Researcher: The target is a DNA-binding protein from Pandoraea, possibly just one domain of it, and the starting design is a 77-residue minibinder.

Target sequence: MRDRIKEIVDTVAPRHRRFKALEELSGVQAQTWRSIYDGRQCATEEAILALCKNWPKYAYWLGTGMTDEDHGHSSPVLERVERDRETLCNFGGGGAD

Starting binder sequence: SEEKIEELIKEAEALIKEAEGKNPELYNEARQAKAMIKAFLAMVREGKGIKVSEKAISNFVAHFAPKLKAIKEKLAQ

Backbone model:
């Protein structure tokens, strides 16, 4: 789970002041986000709920490691692959927001 | 169904109480499982832009039920 939390944070948070940005979105302290990200603390209920509330498309993957694109259950990895495929092949219609 | 998800939450709560002060690794595992299961239930109830299918519910339950059972077995050791 922690590795999948890191993938979400790496995808959705800005490069500058990322944990402060997560605090502003969620009400969960930046220090808590940093401790979870660095592996110093387990993910809290508030942090997990915040990720699922703000990015519901990743919630199924966060919990299970599985996706279900037909029902909008994606992952940061899957969306990156679809973006790269679209760029290379120009097929359009992929997992853009 | 939601009832199966609620049963998983109750099971996770019991495991948290059993592990507390006894096994910090299993305590943390049970707490994270509860948190994830509660977040999934909230998504099922709210339906914000993503409808959770019966297949997704069944797969979620099938994923977490064995995880909780494994925690319970380890605590019994």
């Amino acid at each position: 789970m922690r590795d999948r939390i890191k993938e979400i944070v790496d995808t959705v948070a800005p490069r500058h002041r990322r944990f402060k940005a997560l605090e502003e979105l969620s009400g969960v302290q930046a220090q808590t986000w940093r401790s979870i990200y660095d592996g110093r603390q387990c993910a809290t209920e508030e942090a997990i709920l915040a990720l699922c509330k703000n990015w519901p498309k990743y919630a199924y993957w966060l919990g299970t490691g599985m996706t279900d694109e037909d029902h909008g259950h994606s992952s940061p990895v899957l969306e990156r692959v679809e973006r790269d495929r679209e760029t290379l092949c120009n097929f359009g219609g992929g997992g853009a927001d | 169904s939601e009832e199966k998800i609620e049963e998983l939450i109750k099971e996770a709560e019991a495991l948290i109480k059993e592990a507390e002060g006894k096994n910090p690794e299993l305590y943390n595992e049970a707490r994270q499982a509860k948190a994830m299961i509660k977040a999934f239930l909230a998504m099922v109830r709210e339906g914000k832009g993503i409808k959770v299918s019966e297949k997704a519910i069944s797969n979620f339950v099938a994923h977490f039920a064995p995880k909780l059972k494994a925690i319970k077995e380890k605590l019994a050791q």

Where do they meet?

Modeller: Mostly on the target's helices, between E45 and T64, with loop residues such as M1, C42 and H71 contributing. The binder uses its second and third helices and the loop between them. All structures and binding effects here come from computation, not measurement.

Researcher: What does K to R at position 38, in the binder's second helix, do?

Modeller: Predicted binding is unchanged. Both side chains are positively charged, and each lies against the target's E45 and forms a salt bridge with it. The starting design remains the incumbent, the best so far.

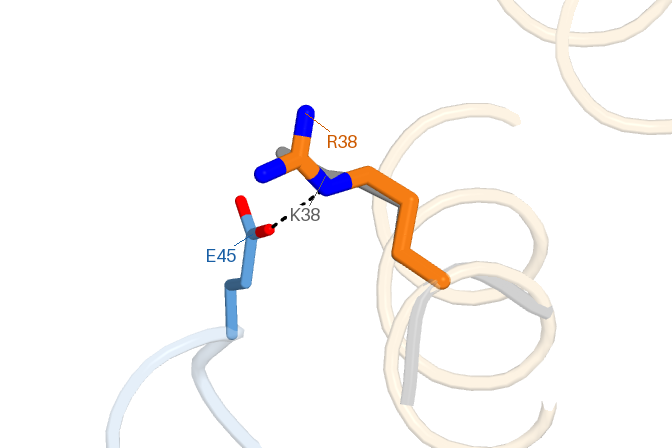
K to R at position 38 beside target E45, with the old side chain gray, the new one orange and target residues blue. Only one of the repeated predictions is pictured each time, with dashes for its possible hydrogen bonds; only those that persist from model to model count as bonds in the text.

Researcher: And M to L at position 36, in the same helix?

Modeller: Predicted affinity is lower. Leucine keeps methionine's contacts with target M1, L62 and G63 and adds I48, but contacts shift elsewhere, and binder N59 loses its hydrogen bond to target Y60. A branched side chain may fit less comfortably than flexible methionine, so M36 stays.

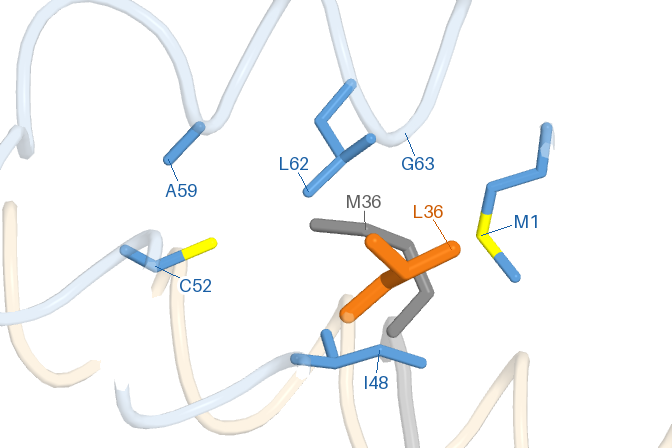
M to L at position 36, with target M1, I48, L62 and G63.

Researcher: What about V to S at position 52, in the loop?

Modeller: The substitution is predicted to be tolerated. Either residue only grazes target H73, which suggests a peripheral position. Binder K51 gains a backbone hydrogen bond with target H71, without net benefit, and the incumbent stands.

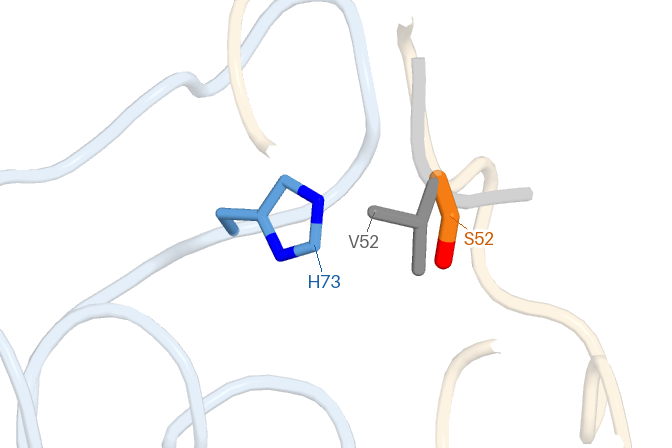
V to S at position 52, near target H73.

Researcher: How does F to V at position 60, in the third helix, fare?

Modeller: The modelled interaction is about as strong as before. Phenylalanine rests on target T64, whereas the smaller valine meets target Y60. An aromatic ring seems optional here, though the incumbent keeps it.

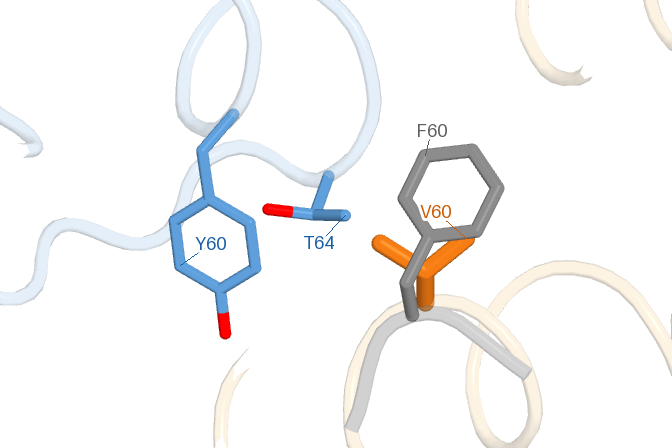
F to V at position 60, with target Y60 and T64.

Researcher: What happens with M to E at position 36?

Modeller: This mutant is a poorer predicted binder and is dropped. No reliable bound arrangement emerges, so its contacts cannot be described. Methionine sits among target M1, L62 and G63, and a charge would plausibly be costly in such nonpolar surroundings.

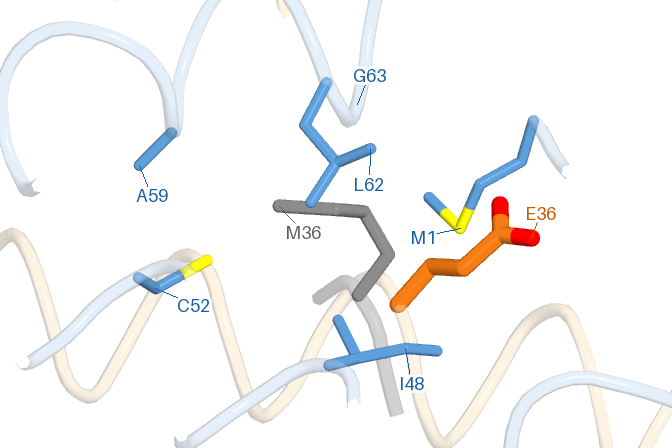
M to E at position 36, with target M1, I48, L62 and G63.

Researcher: And K to I at position 38?

Modeller: Predicted affinity holds level, leaving the incumbent in place. Isoleucine gives up the salt bridge with target E45 and just brushes L49. Binder R31 pairs with E45 instead, which may compensate.

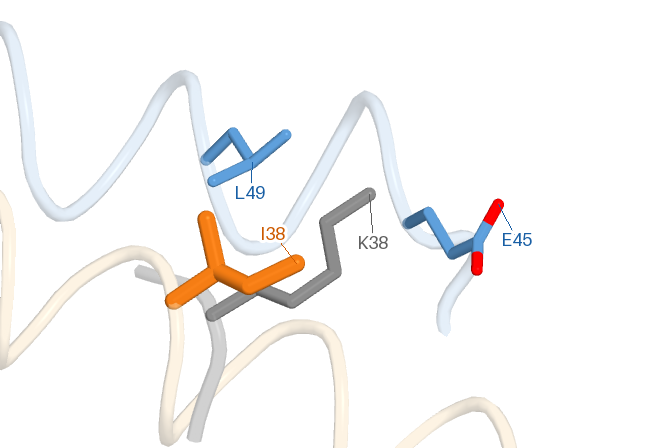
K to I at position 38, with target E45 and L49.

Researcher: What comes of A to F at position 35, in the second helix?

Modeller: The modelled interaction gets stronger, and this mutant becomes the incumbent. Alanine touches only target E45, while phenylalanine spreads across T44, E45 and I48. The ring probably covers surface that a methyl group leaves exposed.

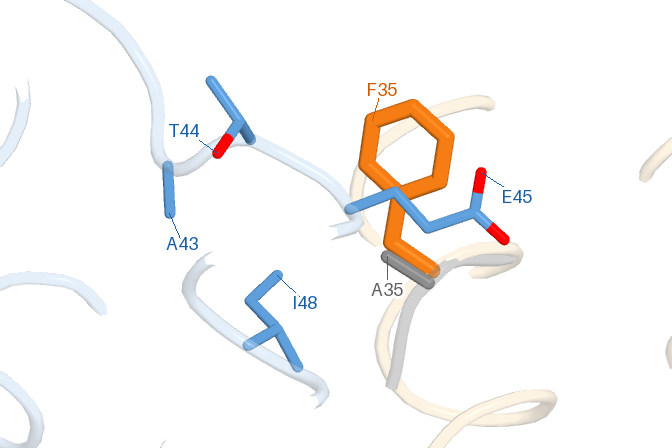
A to F at position 35, with target A43, T44, E45 and I48.

Researcher: With F35 in place, what about F to Y at position 64, in the third helix?

Modeller: Predicted binding stays much the same, so F64 is retained. Both rings lie against target G63, and tyrosine's hydroxyl allows a hydrogen bond to its backbone. That bond may only repay the cost of taking the hydroxyl out of water.

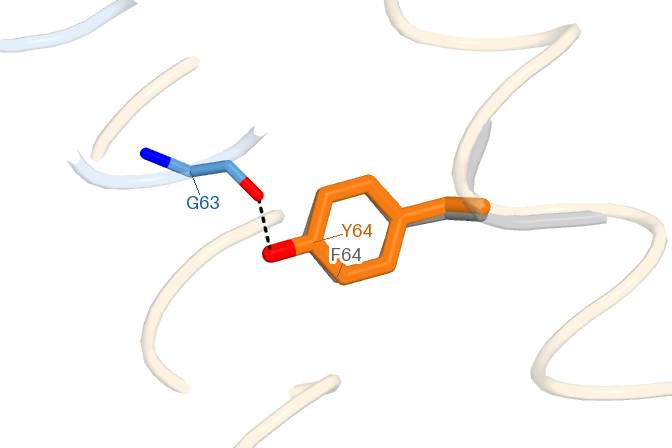
F to Y at position 64, beside target G63.

Researcher: How about K to W at position 48, in the binder's loop?

Modeller: Predicted affinity is higher, and W48 joins F35 in the incumbent. Lysine hardly reaches target K53 and P56, whereas tryptophan settles against both, plus L49 and C52. Its broad ring likely suits this largely nonpolar patch, and a positive charge near K53 is also removed.

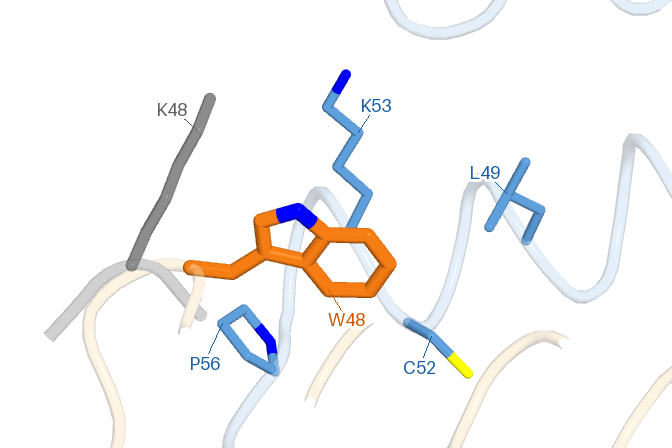
K to W at position 48, with target L49, C52, K53 and P56.

Researcher: And W to Q at position 48?

Modeller: That is predicted to be damaging, so tryptophan stays. Glutamine loses target L49 and C52 and only skims K53 and P56, much like lysine. Since glutamine is neutral, tryptophan's advantage probably comes from covering the patch more than from removing a charge.

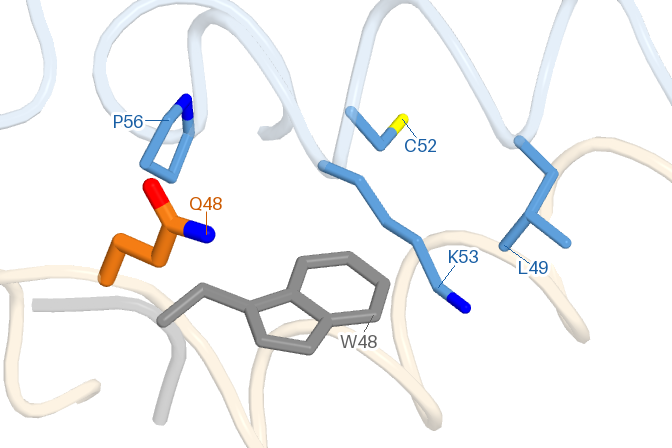
W to Q at position 48, with target L49, C52, K53 and P56.

Researcher: What does N to M at position 28, in the second helix, do?

Modeller: It leaves predicted binding essentially unchanged and is not carried forward. Methionine touches target C42 just as asparagine does, so its extra nonpolar length finds no new partner.

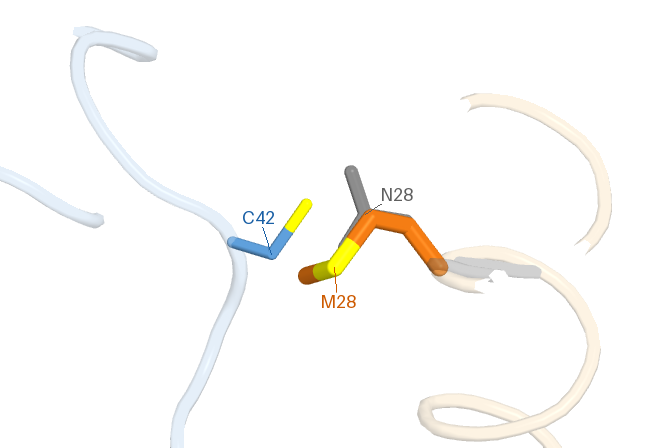
N to M at position 28, beside target C42.

Researcher: And M to F at position 43, also in that helix?

Modeller: This mutant is a better predicted binder and becomes the incumbent, carrying F35, F43 and W48. Phenylalanine preserves methionine's contacts with target P56 and A59 and extends to H73, while binder N59 regains contact with target Y60. The flat, rigid ring may fill this space more fully.

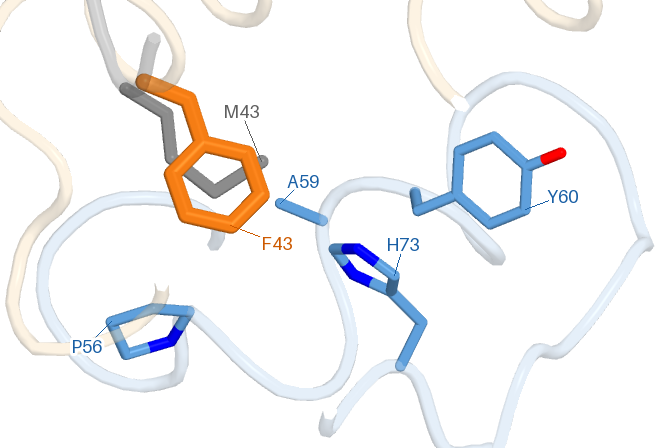
M to F at position 43, with target P56, A59, Y60 and H73.

Researcher: What about A to R at position 56, in the third helix?

Modeller: Predicted affinity is about the same, and the incumbent holds. Alanine scarcely meets target Y60 and H73, while arginine lies along both and forms a salt bridge with D68. However, binder N59 loses its hydrogen bond and contact with Y60, which may cancel the gain.

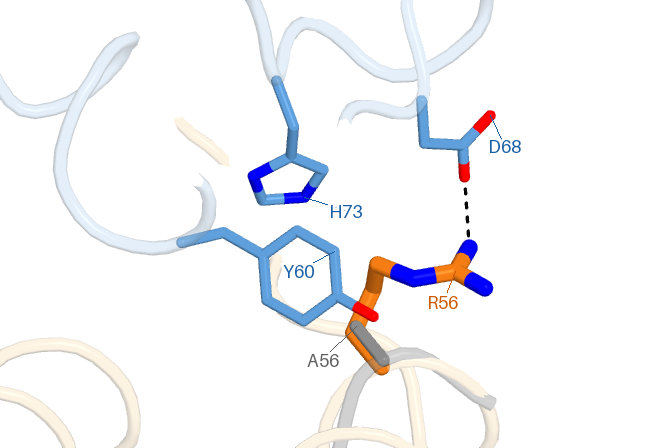
A to R at position 56, with target Y60, D68 and H73.

Researcher: How does N to D at position 28 fare?

Modeller: It is predicted to be tolerated, with no gain, so N28 remains. Aspartate keeps the contact with target C42. With neutral polar, nonpolar and acidic residues performing alike, this position appears undemanding.

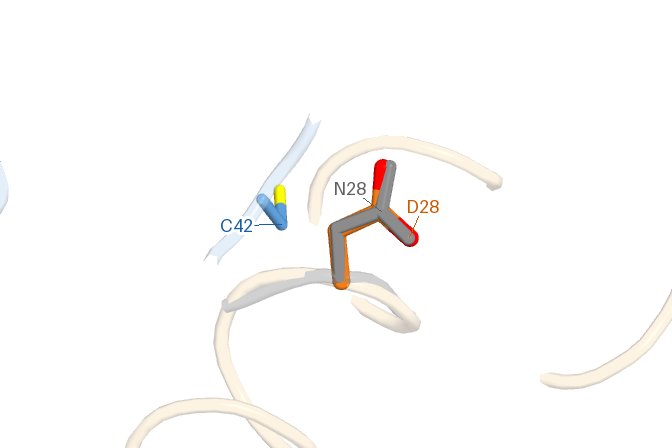
N to D at position 28, beside target C42.

Researcher: What happens with F to Y at position 40, in the second helix?

Modeller: Predicted binding is greatly reduced, and F40 stays. Both rings rest against target Y60, and binder S53 even gains a contact with target H71, so the contacts do not explain the drop. Perhaps the hydroxyl is crowded, or buried without a hydrogen-bond partner.

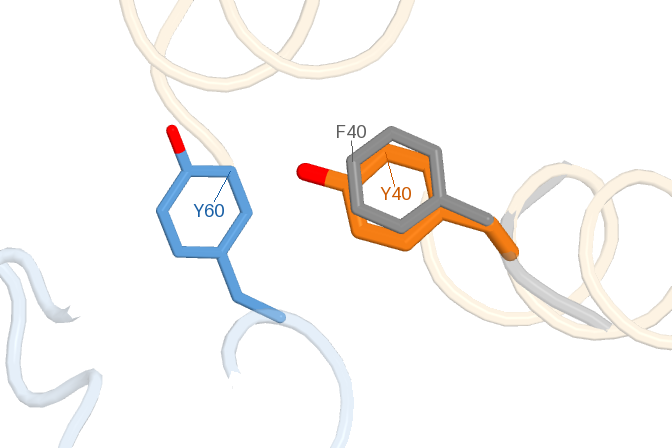
F to Y at position 40, beside target Y60.

Researcher: And H to V at position 63, in the third helix?

Modeller: The modelled interaction is neither stronger nor weaker, and the substitution is not kept. Valine still touches target T64 but lacks histidine's hydrogen bond to the G63 backbone, suggesting that bond is dispensable.

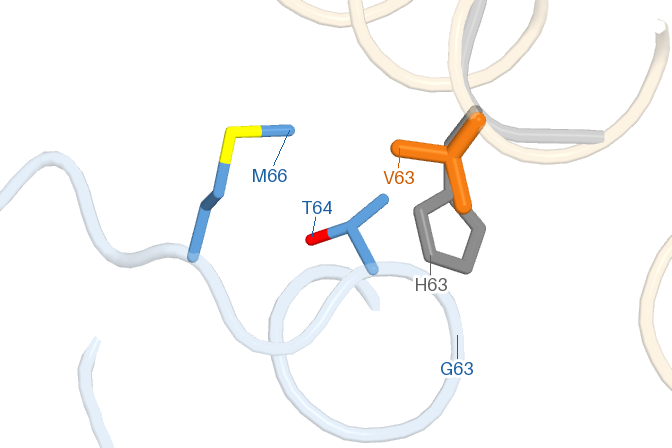
H to V at position 63, with target G63, T64 and M66.

Researcher: Which design is best overall?

Modeller: The one combining A to F at position 35, M to F at position 43 and K to W at position 48. It is a far better predicted binder than the starting design, with a confidently modelled interface.

Final binder sequence: SEEKIEELIKEAEALIKEAEGKNPELYNEARQAKFMIKAFLAFVREGWGIKVSEKAISNFVAHFAPKLKAIKEKLAQ

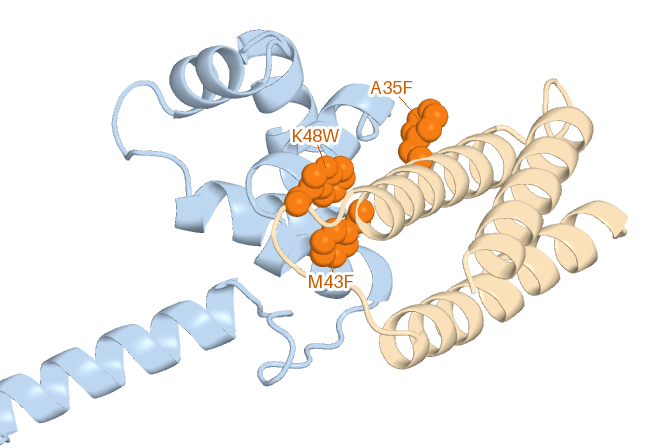
The whole final complex, with the target pale blue, the binder pale orange and side chains that differ from the start as orange spheres.

Researcher: What does this target want from a binder?

Modeller: The predictions favor large aromatic side chains that widen coverage of its surface: binder F35 over target T44, E45 and I48, binder W48 over L49, C52, K53 and P56, and binder F43 against P56, A59 and H73. They also favor keeping flexible, nonpolar M36 beside target M1, L62 and G63, and F40 against target Y60.

They argue against leucine or glutamate at binder position 36, lysine or glutamine at 48, and especially tyrosine at 40. Positions 28, 38, 52, 56, 60, 63 and 64 accept the alternatives tried, and the added hydrogen bonds and salt bridges there bring no predicted gain. Well-fitted nonpolar contact appears to carry this interface.